The target is an RNA polymerase alpha subunit C-terminal domain-containing protein from Duncaniella.

Target sequence: MFDTPSTSNEFDKYDEPRLHMERLLKAHLVEFDISLRILCPLEKAGIRTLGDLVNQTAKGLRKINQLGRISVETLEKFLAYHGLSLAK

Starting minibinder: GLEEQIEIFEELLNENGDSLDEDIYRVFYSLFERIVDLARRKMKSERVRRLLRRLVRLQVEIDDARERGESAKKIVELIYELLEVAKEIVAQ

Predicted starting complex, target first:
């Protein structure tokens, strides 16, 4: 998923980074190697995709039951790996 | 494999009737974790991705029901529903 760009569509090369981001943001969090202890509280709160997650602030995530400072740090590292970050 | 683990757990659940103590739930949760790991390895299939999403939503529903203090019978029904989804994932 991550490294399957639209390279087979040569006419969309200038749009390629945007199309990758759009597809990435629609990906469901369950599909990534995220701890279930973090994933299940997110799912309960309605945070199901990467797009949903990047719309959250660190403060907002800390209000979710069972998500402490370490879980939020884990999510920040996970997002950074994908070139993303939480909302400010 | 996981097929056998699911069958063994279903047998355990049947033998305990509609009872769900902490030991049985812990075994269930460990099995759930292994099924998620399997599903993640099969995610090239769109059907497996849909089944995985349904699996996790059922787990959230089970945990919500436990938190609300719903009857063991109701929670066991949800567990059987989750295990049916799990069997579909294993069969893929």
């Amino acid at each position: 998923m991550f490294d399957t760009p639209s390279t087979s569509n040569e006419f969309d090369k200038y749009d390629e980074p945007r199309l990758h981001m759009e597809r990435l943001l629609k990906a469901h969090l369950v599909e990534f190697d995220i701890s279930l202890r973090i994933l299940c509280p997110l799912e309960k709160a309605g945070i199901r995709t990467l797009g949903d997650l990047v719309n959250q602030t660190a403060k907002g995530l800390r209000k979710i039951n069972q998500l402490g400072r370490i879980s939020v740090e884990t999510l920040e590292k996970f997002l950074a790996y994908h070139g993303l970050s939480l909302a400010k | 494999g996981l097929e056998e683990q699911i069958e063994i757990f279903e047998e355990l659940l049947n033998e305990n009737g509609d009872s769900l103590d902490e030991d049985i739930y812990r075994v269930f949760y460990s099995l759930f974790e292994r099924i998620v790991d399997l599903a993640r390895r099969k995610m090239k299939s769109e059907r497996v991705r849909r089944l995985l999403r349904r699996l996790v939503r059922l787990q959230v529903e089970i945990d919500d029901a436990r938190e609300r203090g719903e009857s063991a019978k109701k929670i066991v029904e949800l567990i059987y529903e989750l295990l049916e989804v799990a069997k579909e994932i294993v069969a893929q």

Every structure and binding effect described here is a computer prediction, not a measurement.

How does predicted affinity compare with the starting design's when the binder has histidine in place of Tyr29, glutamine in place of Arg40 and alanine in place of Arg57? In helix 2, Tyr29 grazes target Leu36 and Arg40 hydrogen-bonds to the backbone of target Val30, Phe32 and Ile34; in helix 3, Arg57 forms a salt bridge with target Glu43.

It falls far short, and no reliable complex emerges. Losing both arginines' polar contacts is a plausible cause, though no mutation can be singled out.

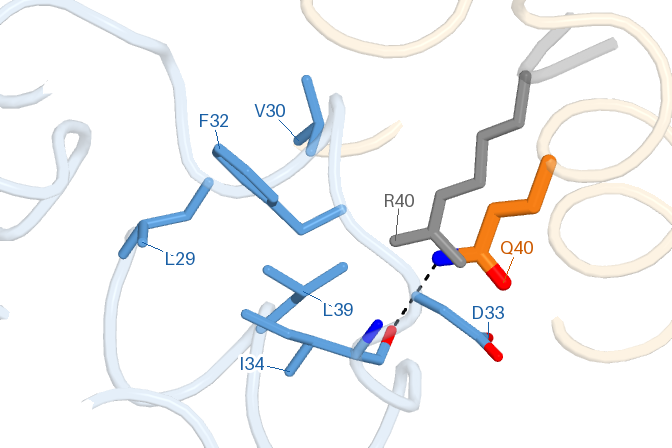
Glutamine in place of binder Arg40 near target Val30, Phe32 and Ile34, with the old side chain gray, the new one orange and target residues blue. Each close-up shows one of several predicted models, with close polar atoms joined by dashes; the text counts only contacts that most of the models share.

Is modelled binding better or worse with isoleucine in place of Arg53, a helix 3 residue that rests on target His28 and pairs with target Glu31?

Neither; it looks about equal. Isoleucine still meets His28, and binder Arg49 takes up a salt bridge with Glu31, which may compensate. The starting design remains the running best.

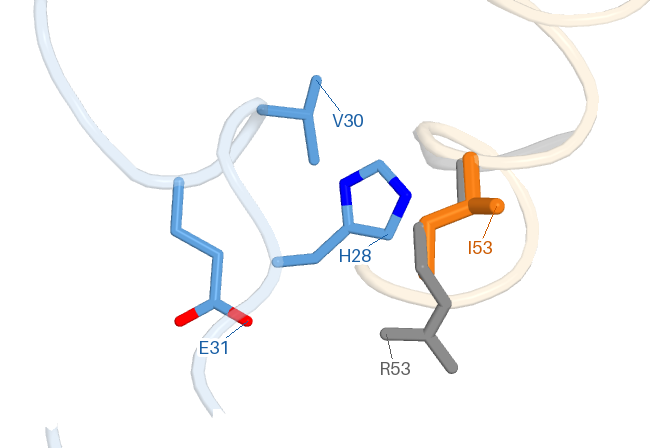
Isoleucine in place of binder Arg53, with target His28, Val30 and Glu31.

Are tyrosine in place of Phe32, aspartate in place of Glu33 and leucine in place of Arg57 tolerated without loss of predicted affinity? The first two binder residues lie against target Leu36, while Arg57 pairs with target Glu43.

No, affinity drops sharply, and the binder finds no convincing placement. Disturbing contacts on both helices at once may be too much.

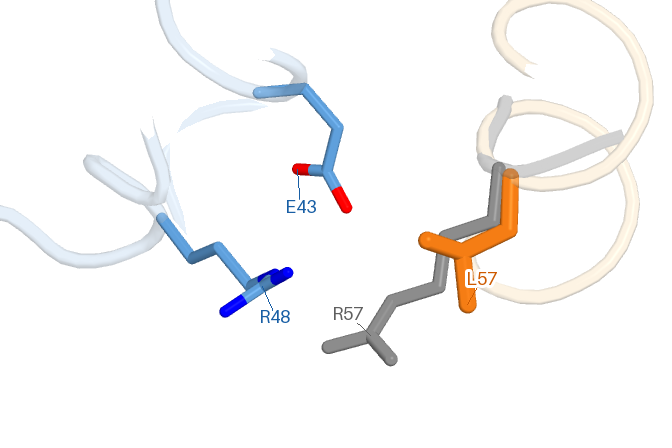
Leucine in place of binder Arg57, overlaid on the earlier design's pose beside target Glu43 and Arg48.

Weaker or stronger in prediction: the binder with phenylalanine in place of Leu52, which sits in helix 3 against target Val30?

Much weaker, with no dependable pose. Both side chains are hydrophobic, so the likely trouble is fitting a larger, rigid ring into leucine's space.

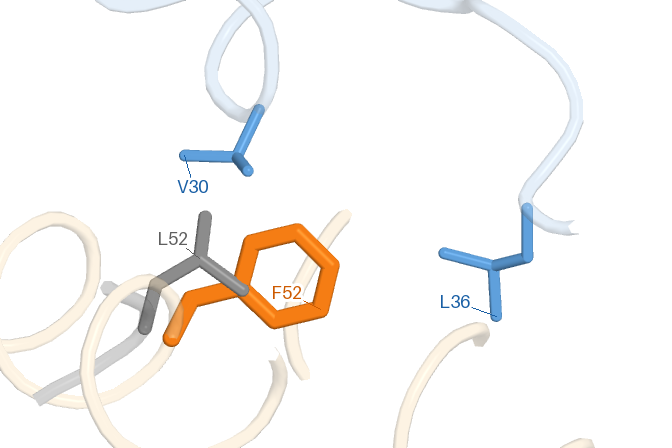
Phenylalanine in place of binder Leu52, with target Val30 and Leu36.

Is computed binding diminished with tyrosine in place of Glu33, alanine in place of Val60 and glutamate in place of Asp64? Binder Glu33 touches target Leu36; in helix 3, Val60 covers target Cys40, Glu43 and Lys44, and Asp64 pairs with that lysine.

Yes, diminished. Tyrosine keeps the Leu36 contact, but alanine reaches only Glu43, and glutamate touches Lys44 without a salt bridge. Any of the mutations could contribute.

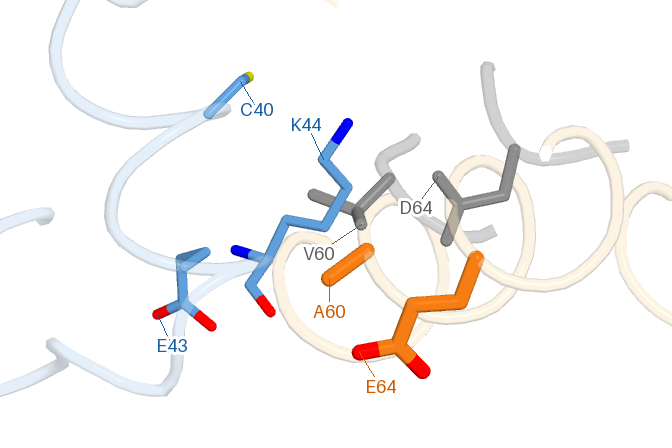
Alanine in place of binder Val60 and glutamate in place of Asp64, with target Cys40, Glu43 and Lys44.

Is predicted binding lost with only leucine in place of Arg57? This binder arginine lies against target Glu43 and Arg48, attracted by one and sharing the other's charge.

Yes, binding declines. Leucine hardly reaches either residue, suggesting that the salt bridge and packing are worth more than relief from the nearby positive charge.

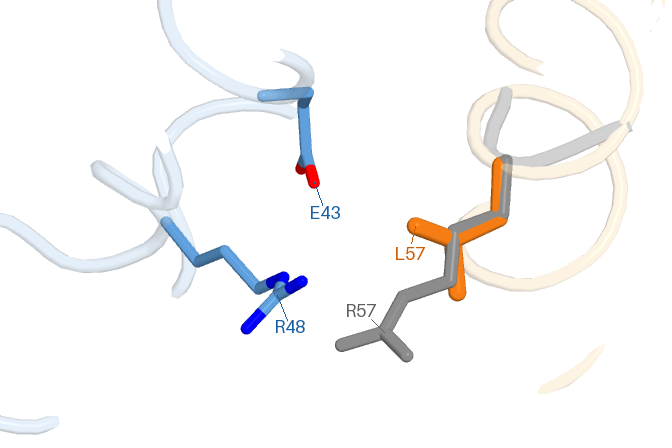
Leucine in place of binder Arg57, with target Glu43 and Arg48.

How does a variant with phenylalanine in place of Arg40, tryptophan in place of Leu52 and glutamine in place of Glu67 compare with the running best in modelled affinity? The original residues respectively bond to the target's backbone, touch its Val30 and pair with its Lys44.

It falls far below, without a credible complex. Phenylalanine cannot make arginine's hydrogen bonds, and tryptophan is bulkier than the ring already tried at binder position 52; either might suffice.

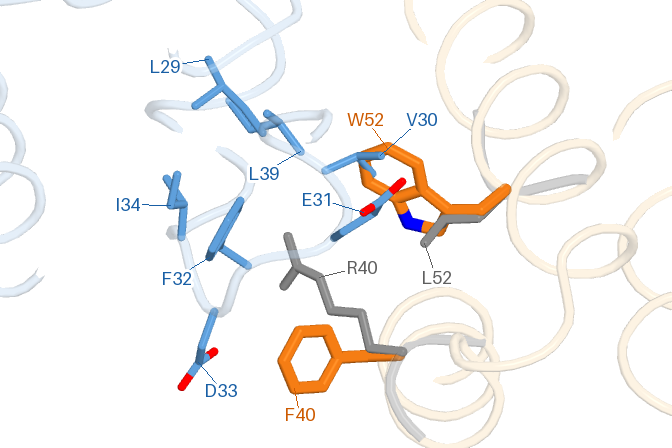
Phenylalanine in place of binder Arg40 and tryptophan in place of Leu52, overlaid on the earlier design's pose near target Val30, Phe32 and Ile34.

Does arginine in place of Val56, which nestles against target Val30 and Glu43 from helix 3, leave predicted binding better or worse?

Far worse, and the docking becomes uncertain. Arginine might in principle pair with Glu43, but it is probably too long for this close-packed spot.

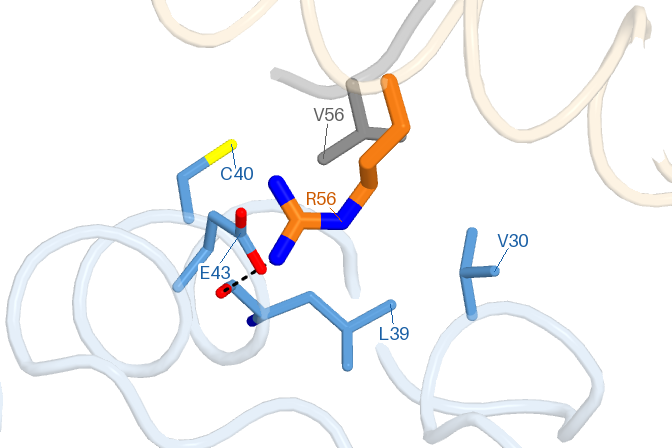
Arginine in place of binder Val56, with target Val30, Leu39, Cys40 and Glu43.

Is tyrosine in place of Glu33, the binder's helix 2 neighbor of target Leu36, tolerated by itself without loss of computed affinity?

No, affinity is lost. Tyrosine still lies against Leu36, so the contacts do not explain the decline. This mutation could account for some of the loss in the earlier variant containing it.

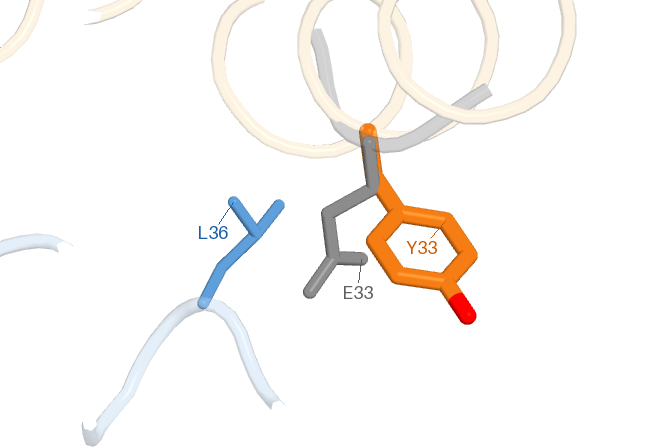
Tyrosine in place of binder Glu33, with target Leu36.

Weaker or stronger as modelled: the binder with serine in place of Gly1, at the tip of the chain and without lasting target contact?

Neither. Serine stays clear of the target too, which probably explains the indifference.

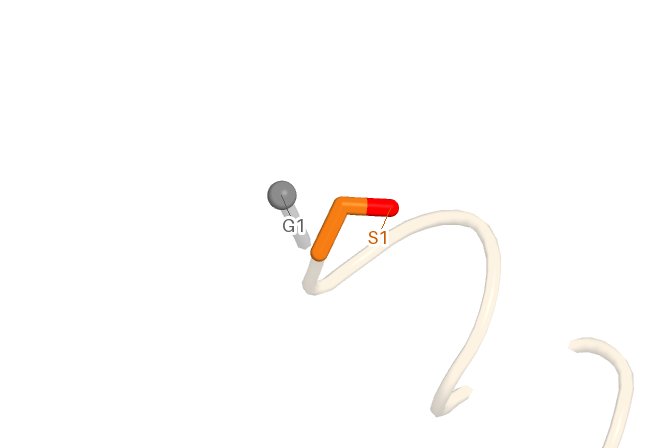
Serine in place of binder Gly1, with no target residue near enough to draw.

Is predicted binding diminished with isoleucine in place of Val60, the binder residue spanning target Cys40, Glu43 and Lys44?

Yes, diminished. Isoleucine meets the same residues, but binder Asp64 no longer packs against Lys44. The added bulk may displace that neighboring contact.

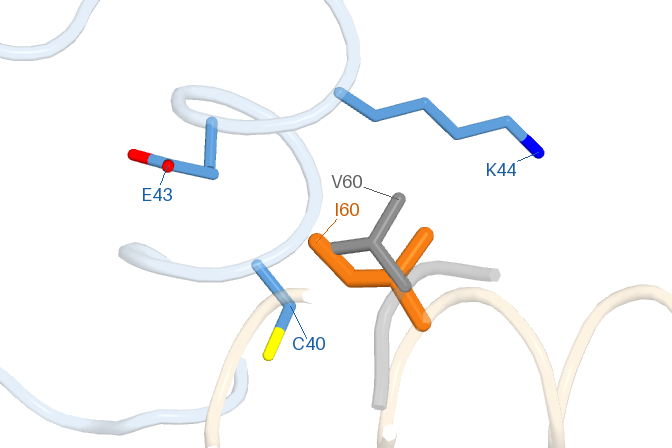
Isoleucine in place of binder Val60, with target Cys40, Glu43 and Lys44.

Is modelled binding lost with threonine in place of both Val36 and Arg40, and alanine in place of Val56? Binder Val36 touches target Leu36, Arg40 bonds to the target's backbone, and Val56 meets target Val30 and Glu43.

Yes, it declines steeply, leaving no trustworthy pose. Threonine is probably too short to replace arginine's hydrogen bonds, although the valine mutations may also matter.

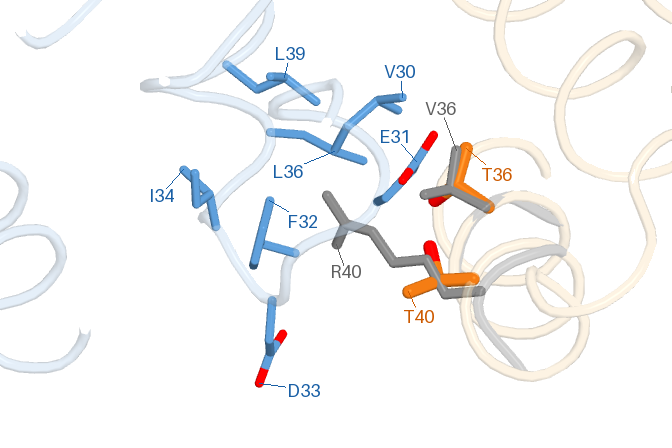
Threonine in place of binder Arg40 and Val36, overlaid on the earlier design's pose near target Val30, Phe32, Ile34 and Leu36.

How does predicted affinity compare with the running best's given asparagine in place of Glu33, alanine in place of Val36 and valine in place of Ile62? The first two binder residues touch target Leu36; Ile62, in helix 3, makes no steady contact.

It falls short. Both new helix 2 residues touch Leu36, and asparagine hydrogen-bonds to its backbone. However, binder Phe32 loses that leucine, and binder Asp37 comes near the like charge of target Asp33. These shifts may outweigh the new bond.

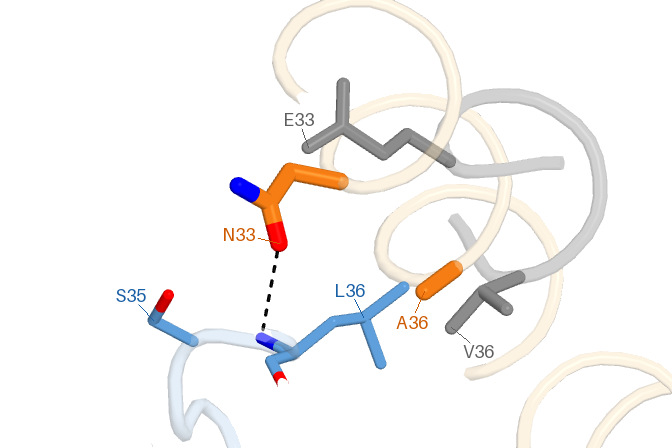
Asparagine in place of binder Glu33 and alanine in place of Val36, with target Ser35 and Leu36.

Does phenylalanine in place of Tyr29, which only brushes target Leu36 from helix 2, leave computed binding better or worse?

Better, and this variant becomes the running best. The ring now lies against target Leu36 and Arg37, while binder Phe32 gains target Cys40. Removing the hydroxyl probably lets the ring settle onto the leucine and the arginine's nonpolar stem.

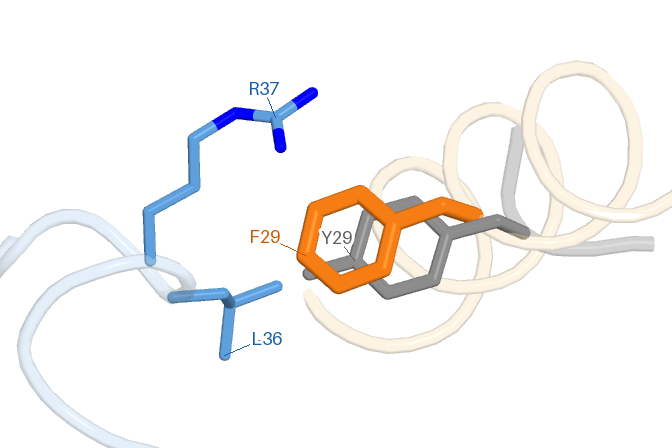
Phenylalanine in place of binder Tyr29, with target Leu36 and Arg37.

Are glutamine in place of Glu33, glutamate in place of Arg53 and asparagine in place of Glu67 tolerated without loss of predicted affinity? In the running best, these binder residues respectively touch target Leu36, touch target His28 and pair with target Lys44.

No, affinity is lost. Glutamine keeps Leu36, and glutamate hydrogen-bonds to His28 and reaches target Val30. But asparagine lets go of Lys44 and binder Phe29 slips off Leu36, losses that may exceed the gains.

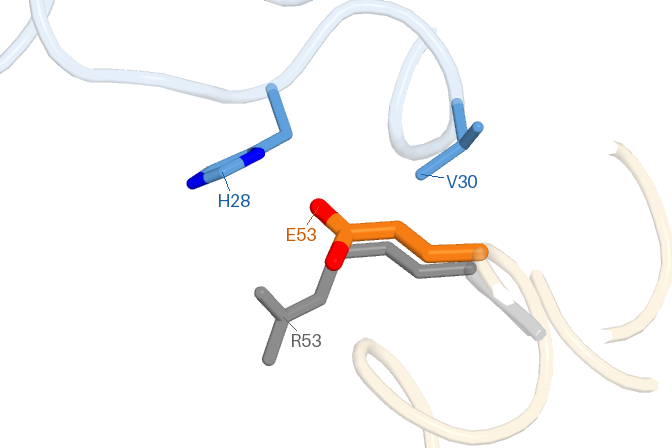
Glutamate in place of binder Arg53, with target His28 and Val30.

Weaker or stronger in prediction: the binder with aspartate in place of Arg26, a helix 2 residue with no persistent target contact?

Stronger, so this mutation joins Phe29 in the running best. Aspartate makes no steady contact either, leaving the gain unexplained by contacts; a longer-range effect of reversing the charge is possible.

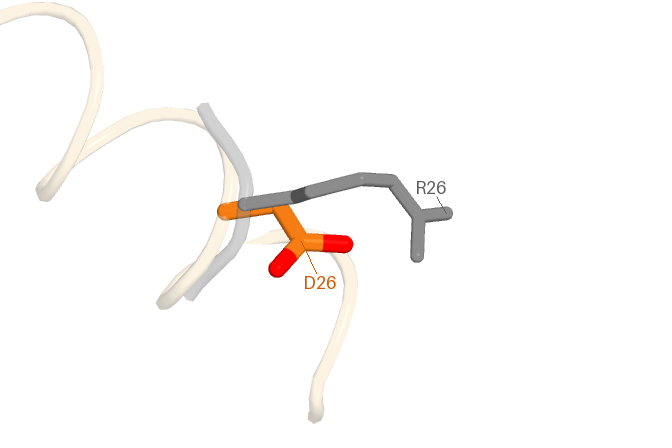
Aspartate in place of binder Arg26, with no target residue near enough to draw.

Is modelled binding diminished with methionine in place of both Tyr25 and Phe32, and isoleucine in place of Arg53? Binder Tyr25, in helix 2, has no regular target contact, Phe32 touches target Leu36 and Cys40, and Arg53 touches target His28.

No; it is enhanced, and all three mutations are carried forward. Binder Met25 stays off the target and Met32 only skims Leu36, but Ile53 meets both His28 and target Val30, while binder Val56 shifts from Val30 to target Leu39. Better nonpolar packing may help, though isoleucine alone was neutral earlier and no mutation can take the credit.

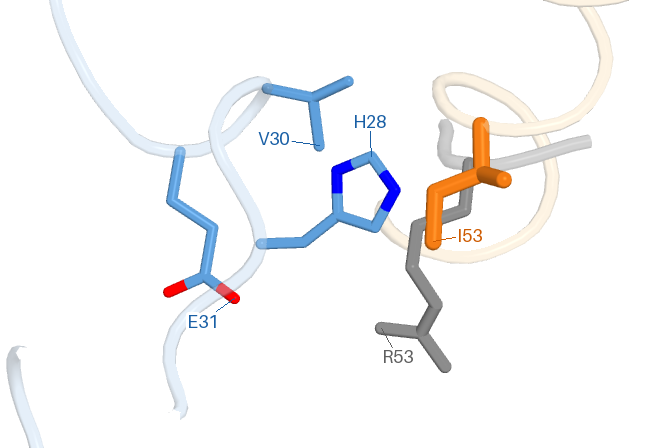
Isoleucine in place of binder Arg53, with target His28, Val30 and Glu31.

Is predicted binding lost with asparagine in place of both Ser19 and Val56, and alanine in place of Val60? Binder Ser19 is a loop residue without steady target contact; Val56 touches target Leu39, Cys40 and Glu43, and Val60 touches target Cys40, Glu43 and Lys44.

No, it is about preserved, and the running best stands. Binder Asn19 stays clear, Asn56 touches target Val30 and hydrogen-bonds to Glu43, and Ala60 keeps Cys40 and Glu43. Binder Asp64 loses its salt bridge, while Glu67 gains a hydrogen bond to target Asn65. The new bonds may offset the losses.

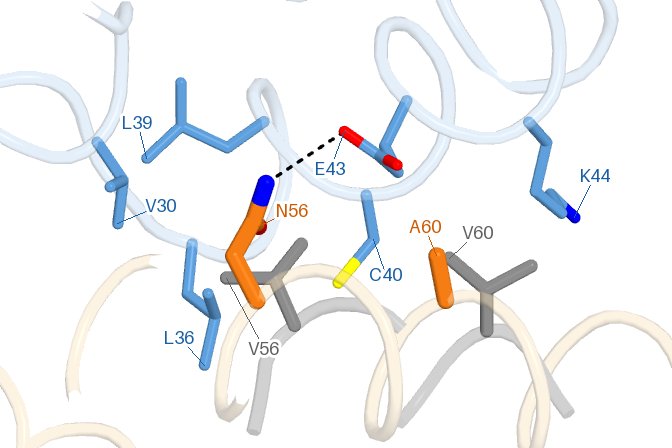
Asparagine in place of binder Val56 and alanine in place of Val60, with target Val30, Cys40, Glu43 and Lys44.

How does histidine in place of Leu38, a helix 2 residue that makes no steady target contact, compare with the running best in computed affinity?

It matches closely and is not kept. Histidine also stays off the target, so this position probably contributes little to the interface.

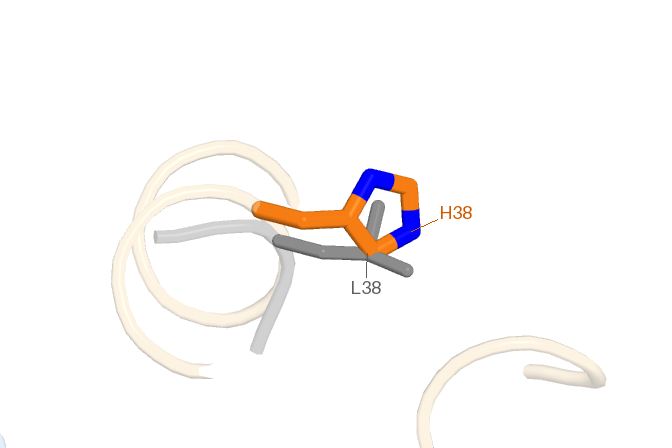
Histidine in place of binder Leu38, with no target residue near enough to draw.

The best design overall carries Met25, Asp26, Phe29, Met32 and Ile53. It has a confidently modelled interface and is predicted to bind far better than the starting design.

Its sequence is: GLEEQIEIFEELLNENGDSLDEDIMDVFFSLMERIVDLARRKMKSERVRRLLIRLVRLQVEIDDARERGESAKKIVELIYELLEVAKEIVAQ

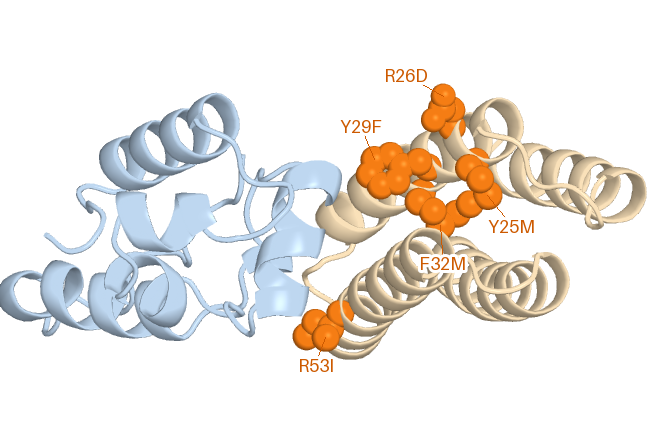
The whole final complex, with the target pale blue, the binder pale orange and side chains that differ from the start as orange spheres.

On binder helix 2, the predictions favor phenylalanine at 29 against target Leu36 and Arg37, with Glu33 and Val36 also meeting that leucine. They favor keeping Arg40 to bond with the backbone of target Val30, Phe32 and Ile34, although it was only ever replaced alongside other residues. Aspartate is preferred to arginine at binder position 26, despite lacking direct contact.

On helix 3, they favor moderate bulk: binder Leu52 against target Val30, isoleucine or arginine at 53 against target His28, and compact residues at 56 and 60, both valine in the best design, over target Cys40 and Glu43. Complementary charges complete the interface, with binder Arg49 facing target Glu31, Arg57 facing target Glu43, and Asp64 and Glu67 facing target Lys44. The predictions argue against an aromatic ring at binder position 33 or 52, arginine at 56, isoleucine at 60, and trading the salt bridge at 57 for a hydrophobic side chain.